Mutations in a minibinder against a YceI family protein

The target was a YceI family protein from Alphaproteobacteria, possibly a single domain of it, and the binder was a helical design of 94 residues.

Target sequence: MIRRAFVLSAASVSLMPSLARAADTVAGRFIAQKKTAKLAFVSAYETDKDKLVIVATEKAHAASKTPARDAEFGEFGSAVTISLAKPGGAVSQAQLAHADFPQNPITLNNVVKGVDVKFAGDRVEGRFTTNGAQSMFEGKPYAVTFDLDLQVNVQIRPKAA

Starting binder: MEDAREVIERRFRRFLEGLRNNMEFILENFKGADLEAAINQMWYEQSKFLSDLIDYVSEDPLLSPEEKEAYVESYMEVLQREMEKMYEEYRRRQ

The site on the target included a charged stretch from Arg69 to Glu75 surrounding Phe73, a loop from Pro102 to Pro105, and another loop carrying Phe137, Lys140 and Tyr142. The binder faced it with its first two helices. Every structure and outcome here came from computational prediction, and none was measured. Each trial was compared with the reference, meaning the best design up to that point, and all mutations were in the binder.

Trial 1. Q46T/S58N changed two residues in helix 2. Gln46 had rested against target Asn104 and hydrogen-bonded to it, while Ser58 had no consistent contact. The variant showed a gain in predicted affinity and became the reference. Neither new residue engaged the target steadily, but binder Asn22 gained a hydrogen bond to the backbone of Asn104. The shorter threonine may have let that loop settle against helix 1, although neither mutation was tested alone.

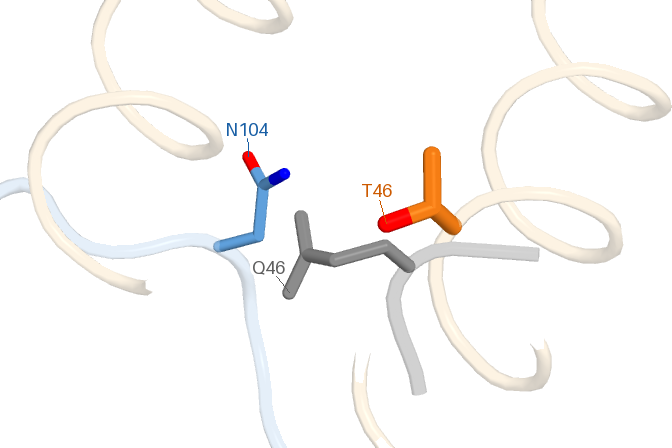
Q46T beside target Asn104, with the old side chain in gray, the new one in orange and the target in blue. The close-ups each come from a single predicted structure, whose polar contacts are dashed; the text goes by what most predictions agree on, which may be fewer bonds.

Trial 2. I26M replaced a helix 1 isoleucine that lay against target Phe137. Applied to the reference, it was predicted to disfavor binding strongly. The variant could not be placed on the target with confidence, so its contacts were unknown. Methionine is also hydrophobic, but its flexible, unbranched chain may have offered the ring a less definite surface.

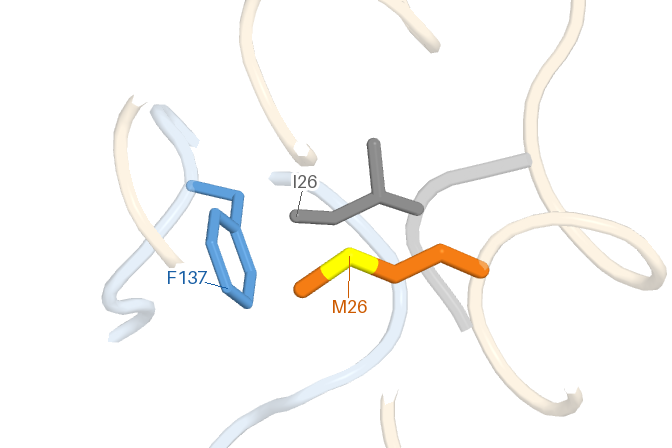
I26M and target Phe137.

Trial 3. D55K reversed the charge of a helix 2 aspartate that only grazed target Arg69. Against the reference, it likely lost on binding by a wide margin. No reliable model of the complex emerged. Repulsion between lysine and Arg69 was a plausible cause, though so faint an original contact hardly explained the size of the loss.

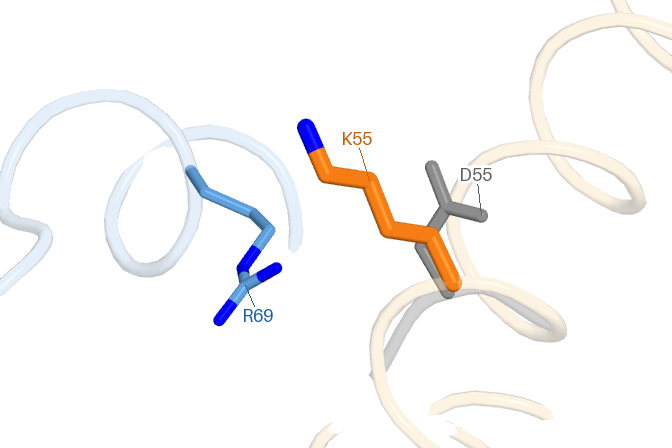
D55K, laid onto the earlier design's pose, near target Arg69.

Trial 4. F25A/E59A shortened a side chain in each helix. Phe25 had leaned on target Phe137 and Tyr142, and Glu59 had formed a salt bridge with Arg69. The thing to know about this pair is that it greatly weakened the modelled interaction. The binder's placement became uncertain. Alanine could supply neither the aromatic packing nor the charge pair, and either loss, or both, might have been responsible.

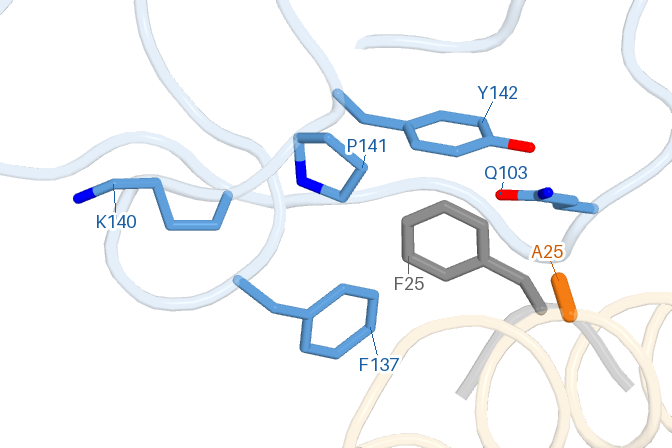
F25A, laid onto the earlier design's pose, with target Gln103, Phe137, Lys140, Pro141 and Tyr142.

Trial 5. Y56F removed the hydroxyl from a helix 2 tyrosine that lightly brushed target Arg69. My read was a probable loss in affinity. Phe56 did lie against Arg69, but binder Asn22 lost its hydrogen bond to the Asn104 backbone. A hydroxyl may suit this charged surroundings better than a bare ring, though the local contacts did not account for the distant change.

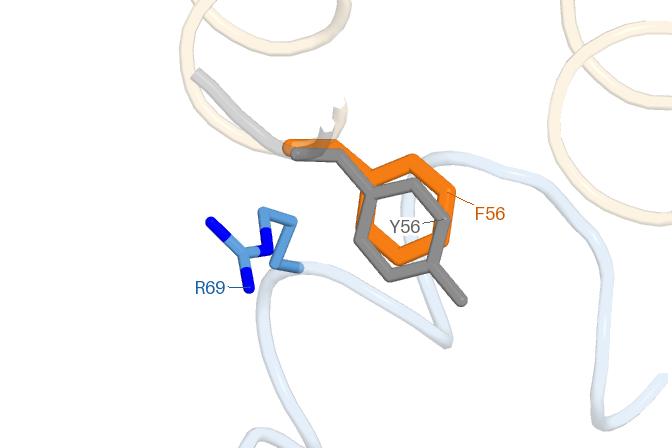
Y56F next to target Arg69.

Trial 6. G18S/D52P altered both helices. Gly18 had just reached target Pro102, Gln103 and Asn104, while Asp52 had sat against Glu72 despite their shared negative charge. The predicted outcome for engagement of the target was a large loss. There was no trustworthy complex to inspect. Proline could have disrupted helix 2 and serine could have crowded the target loop, but the trial did not separate the two.

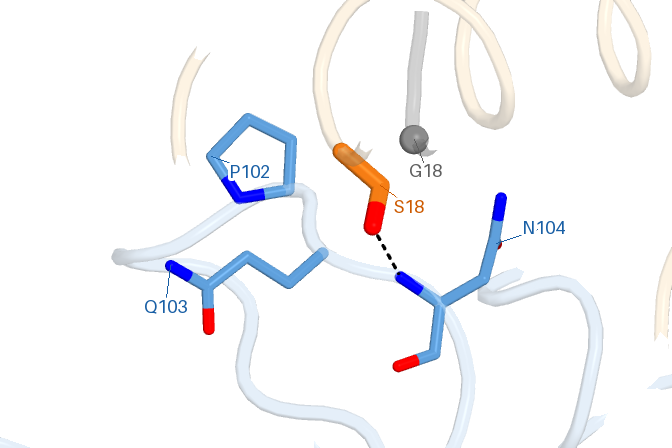
G18S facing target Pro102, Gln103 and Asn104.

Trial 7. F15W enlarged a helix 1 ring that, in the reference, made only marginal contact with target Asn104. This variant's predicted affinity fell. Trp15 was just as marginal there, and the hydrogen bond from binder Asn22 to the Asn104 backbone disappeared. The larger ring may have disturbed the local fit while adding no useful surface.

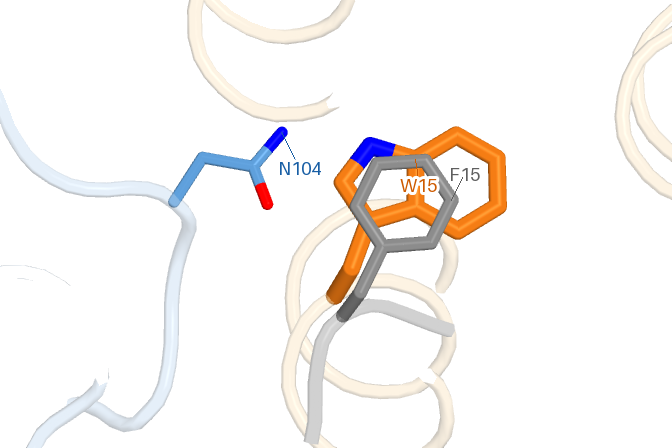
F15W near target Asn104.

Trial 8. F25D put a carboxylate in place of the helix 1 ring that met target Phe137 and Tyr142, leaving Glu59 intact. Applied to the reference, it strongly disfavored binding in the model. The binder had no dependable position on the target. A short, charged side chain was presumably a poor partner for these aromatic residues, and this time the loss could be assigned to position 25.

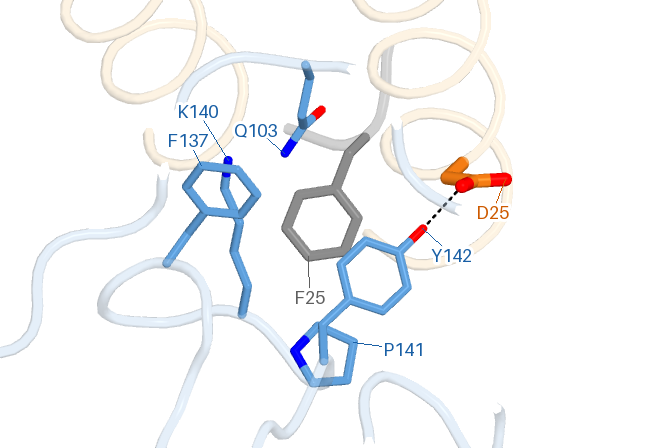
F25D with target Gln103, Phe137, Lys140, Pro141 and Tyr142.

Trial 9. L19H swapped a helix 1 leucine, in slight contact with target Asn104, for a polar ring. Against the reference, it was expected to lose heavily on binding. The prediction did not settle on a convincing complex. Leucine's small role at the interface did not explain this, so it may have mattered more for the binder's own hydrophobic packing.

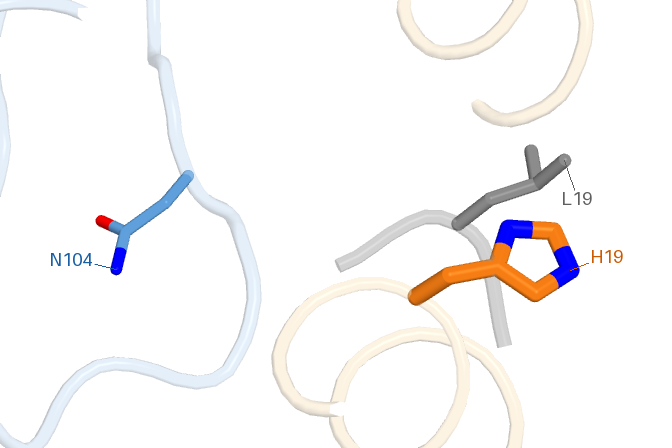
L19H beside target Asn104.

Trial 10. D52N neutralized the helix 2 aspartate that pressed against the similarly charged target Glu72. The main point about this mutation was that it sharply weakened the predicted interaction. The way the variant would dock remained unresolved. Relieving an apparent repulsion might have seemed helpful, but the carboxylate may have been favorable overall with target Arg69 nearby. Proline had also removed that charge in trial 6.

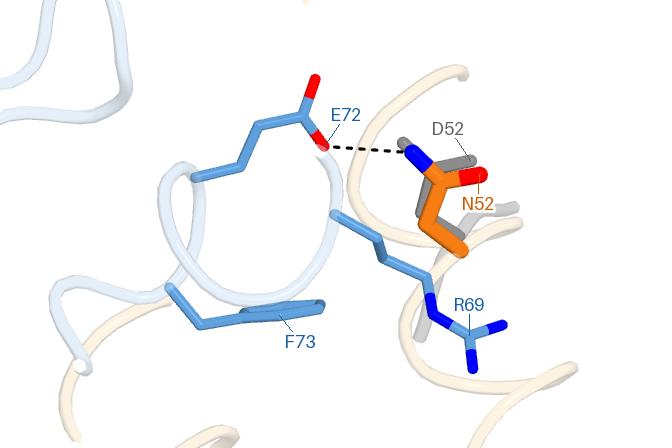
D52N among target Arg69, Glu72 and Phe73.

Trial 11. F49M replaced a helix 2 ring nestled against target Glu72, Phe73, Asn104 and Pro105. I read it as a probable gain in affinity, and it was carried forward with Q46T/S58N as the reference. Met49 kept the same partners, while binder Arg11 gained packing against Asp70 and binder Asn22 against Asn104. A slimmer, flexible hydrophobic chain probably fitted this junction better, letting helix 1 draw closer.

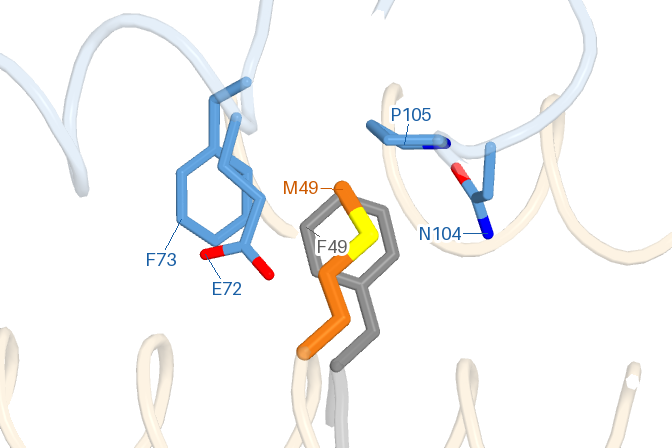
F49M amid target Glu72, Phe73, Asn104 and Pro105.

Trial 12. I26M was tried again, now alongside Met49, with Ile26 still lying against target Phe137. The computed outcome for target engagement was a loss. Met26 held no lasting contact with the target, and binder Asn22 no longer packed against Asn104, although binder Phe30 picked up Pro141. Together with trial 2, this suggested that isoleucine's branched shape mattered beyond its hydrophobicity.

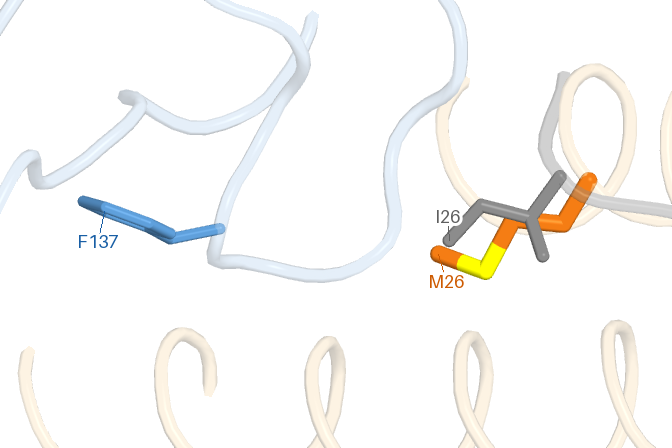
I26M in the Met49 background, with target Phe137.

Trial 13. G18Y placed a large ring on helix 1 where glycine had skimmed target Pro102, Gln103 and Asn104. The variant suffered a steep drop in predicted affinity. Tyr18 lay against Phe73, Asn104 and Pro105, and binder Arg11 gained a hydrogen bond to Thr66. However, Arg11 lost its Glu75 salt bridge and Asp70 packing, and binder Arg14 lost its hydrogen bond to the Gln103 backbone. The ring probably wedged helix 1 out of position. A need for close approach here would also fit the serine variant in trial 6.

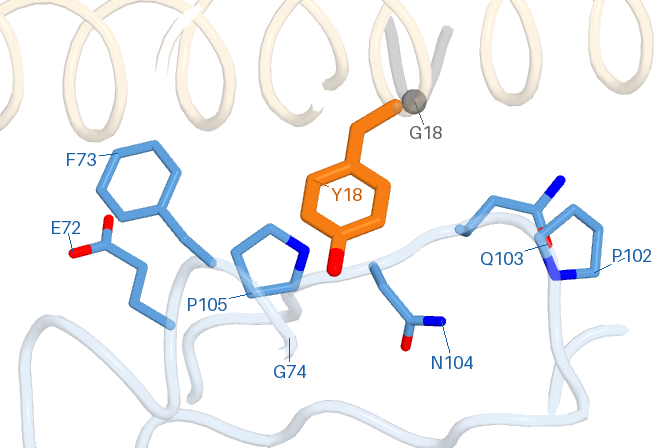
G18Y with target Glu72 to Gly74 and Pro102 to Pro105.

Trial 14. L53K introduced a positive charge where a helix 2 leucine had rested on target Phe73. Applied to the reference, it was expected to disfavor binding severely. No credible bound arrangement was found. Lysine probably took away a nonpolar partner for the ring and put a charge where it was costly to bury.

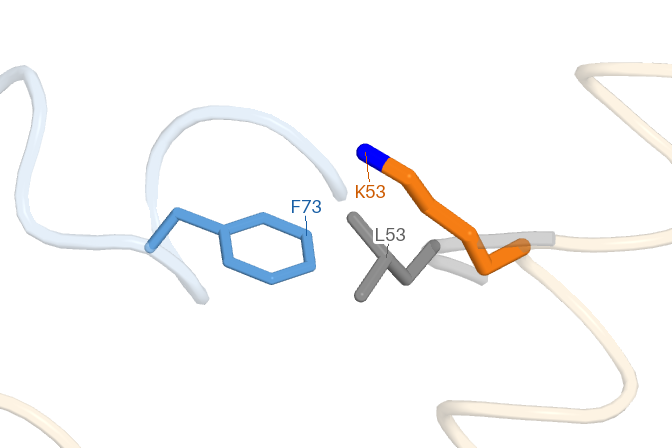
L53K, laid onto the earlier design's pose, beside target Phe73.

Trial 15. R11K kept the charge of a helix 1 arginine that formed salt bridges with target Asp70 and Glu75, lay against Asp70 and Phe73, and came close to the positive Arg69. Against the reference, it likely won on binding, and it was retained. Lys11 preserved the salt bridges and the Phe73 contact without the close approach to Arg69. Binder Tyr56 gained hydrogen bonds to Arg69 and to Asp70, including its backbone. The smaller charged group may have eased repulsion and made room for the tyrosine hydroxyl.

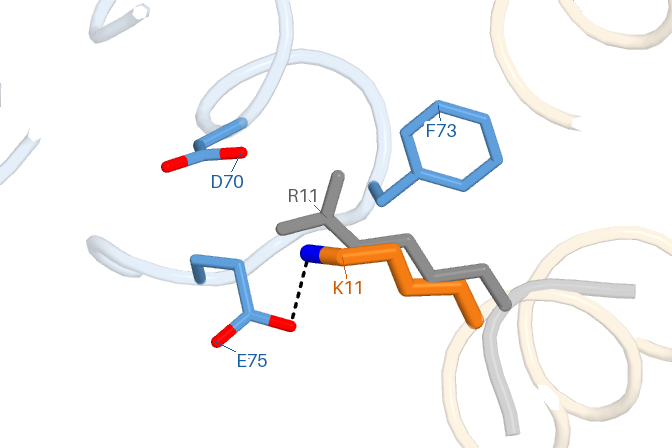
R11K with target Asp70, Phe73 and Glu75.

Trial 16. F25L exchanged the helix 1 ring, which by then lay against target Gln103 and Tyr142, for an aliphatic side chain. The thing to know is that it left the predicted interaction about the same, so the reference kept Phe25. Leu25 met Gln103 and Pro141, and binder Arg14 gained a hydrogen bond to the Pro102 backbone. Set beside the alanine and aspartate variants, tested on an earlier reference, this suggested that nonpolar bulk mattered more than aromaticity.

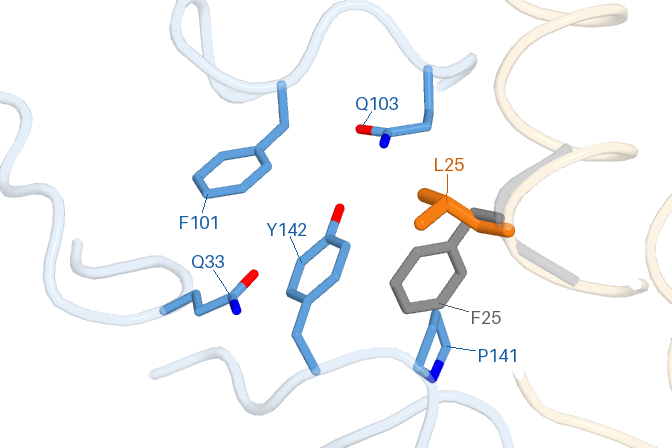
F25L with target Gln33, Phe101, Gln103, Pro141 and Tyr142.

Trial 17. D34E lengthened a helix 2 aspartate that, in the reference, only fleetingly reached target Lys140. My read was probably no real difference in affinity, and the mutation was not kept. Glu34 made similarly faint contact with Gly139. Both acids seemed too peripheral to contribute much.

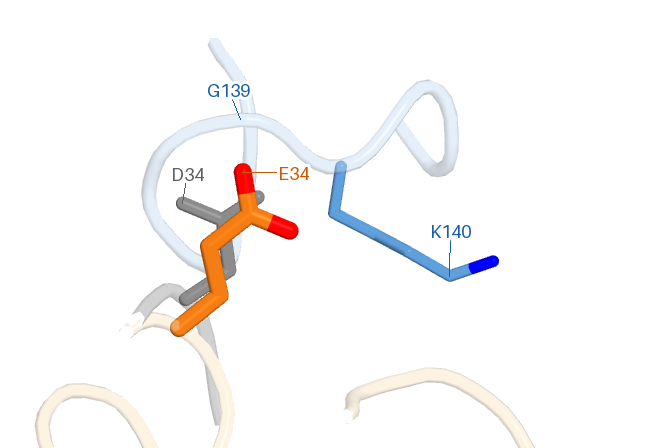
D34E near target Gly139 and Lys140.

The best design overall was the one from trial 15, carrying R11K/Q46T/F49M/S58N. Its predicted binding was far better than that of the starting design, and its interface was modelled with confidence.

Final binder: MEDAREVIERKFRRFLEGLRNNMEFILENFKGADLEAAINQMWYETSKMLSDLIDYVNEDPLLSPEEKEAYVESYMEVLQREMEKMYEEYRRRQ

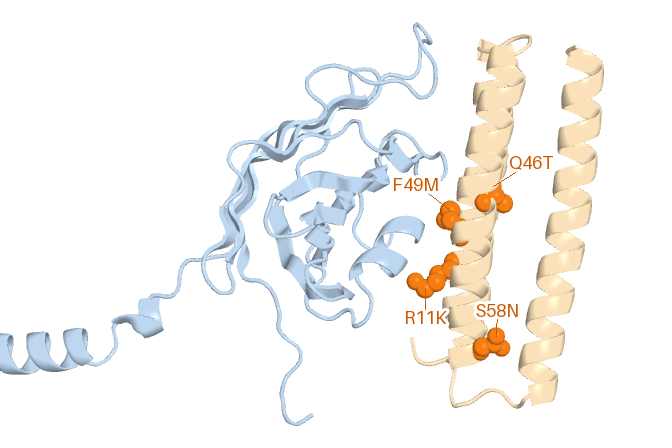
The final complex, with the target in pale blue, the binder in pale orange and the side chains that differ from the start as orange spheres.

Around target Phe73, the predictions favored nonpolar cover from binder Phe15, Met49 and Leu53, with methionine preferred to phenylalanine at 49. The surrounding charges were met by binder Lys11, preferred to arginine, at Asp70 and Glu75, by Arg10 at Glu75, by Lys48 at Glu72 and by Glu59 at Arg69. Of these, only position 11 was tested alone. Near Arg69, the models also favored tyrosine at 56 and aspartate at 52 and 55.

Along the target's Pro102 to Pro105 loop, the favored design had binder Arg14, Asn21 and Asn22 hydrogen-bonding to the backbone, with glycine at 18 leaving room. Thr46 and Asn58 were supported only as a pair. Toward target Phe137 and Tyr142, the predictions favored a sizeable hydrophobic residue at binder position 25 and isoleucine at 26, while either acid served at 34. They disfavored added bulk at 15 or 18, polar or charged replacements at 19, 25 or 53, and removing the negative charge at 52 or reversing it at 55.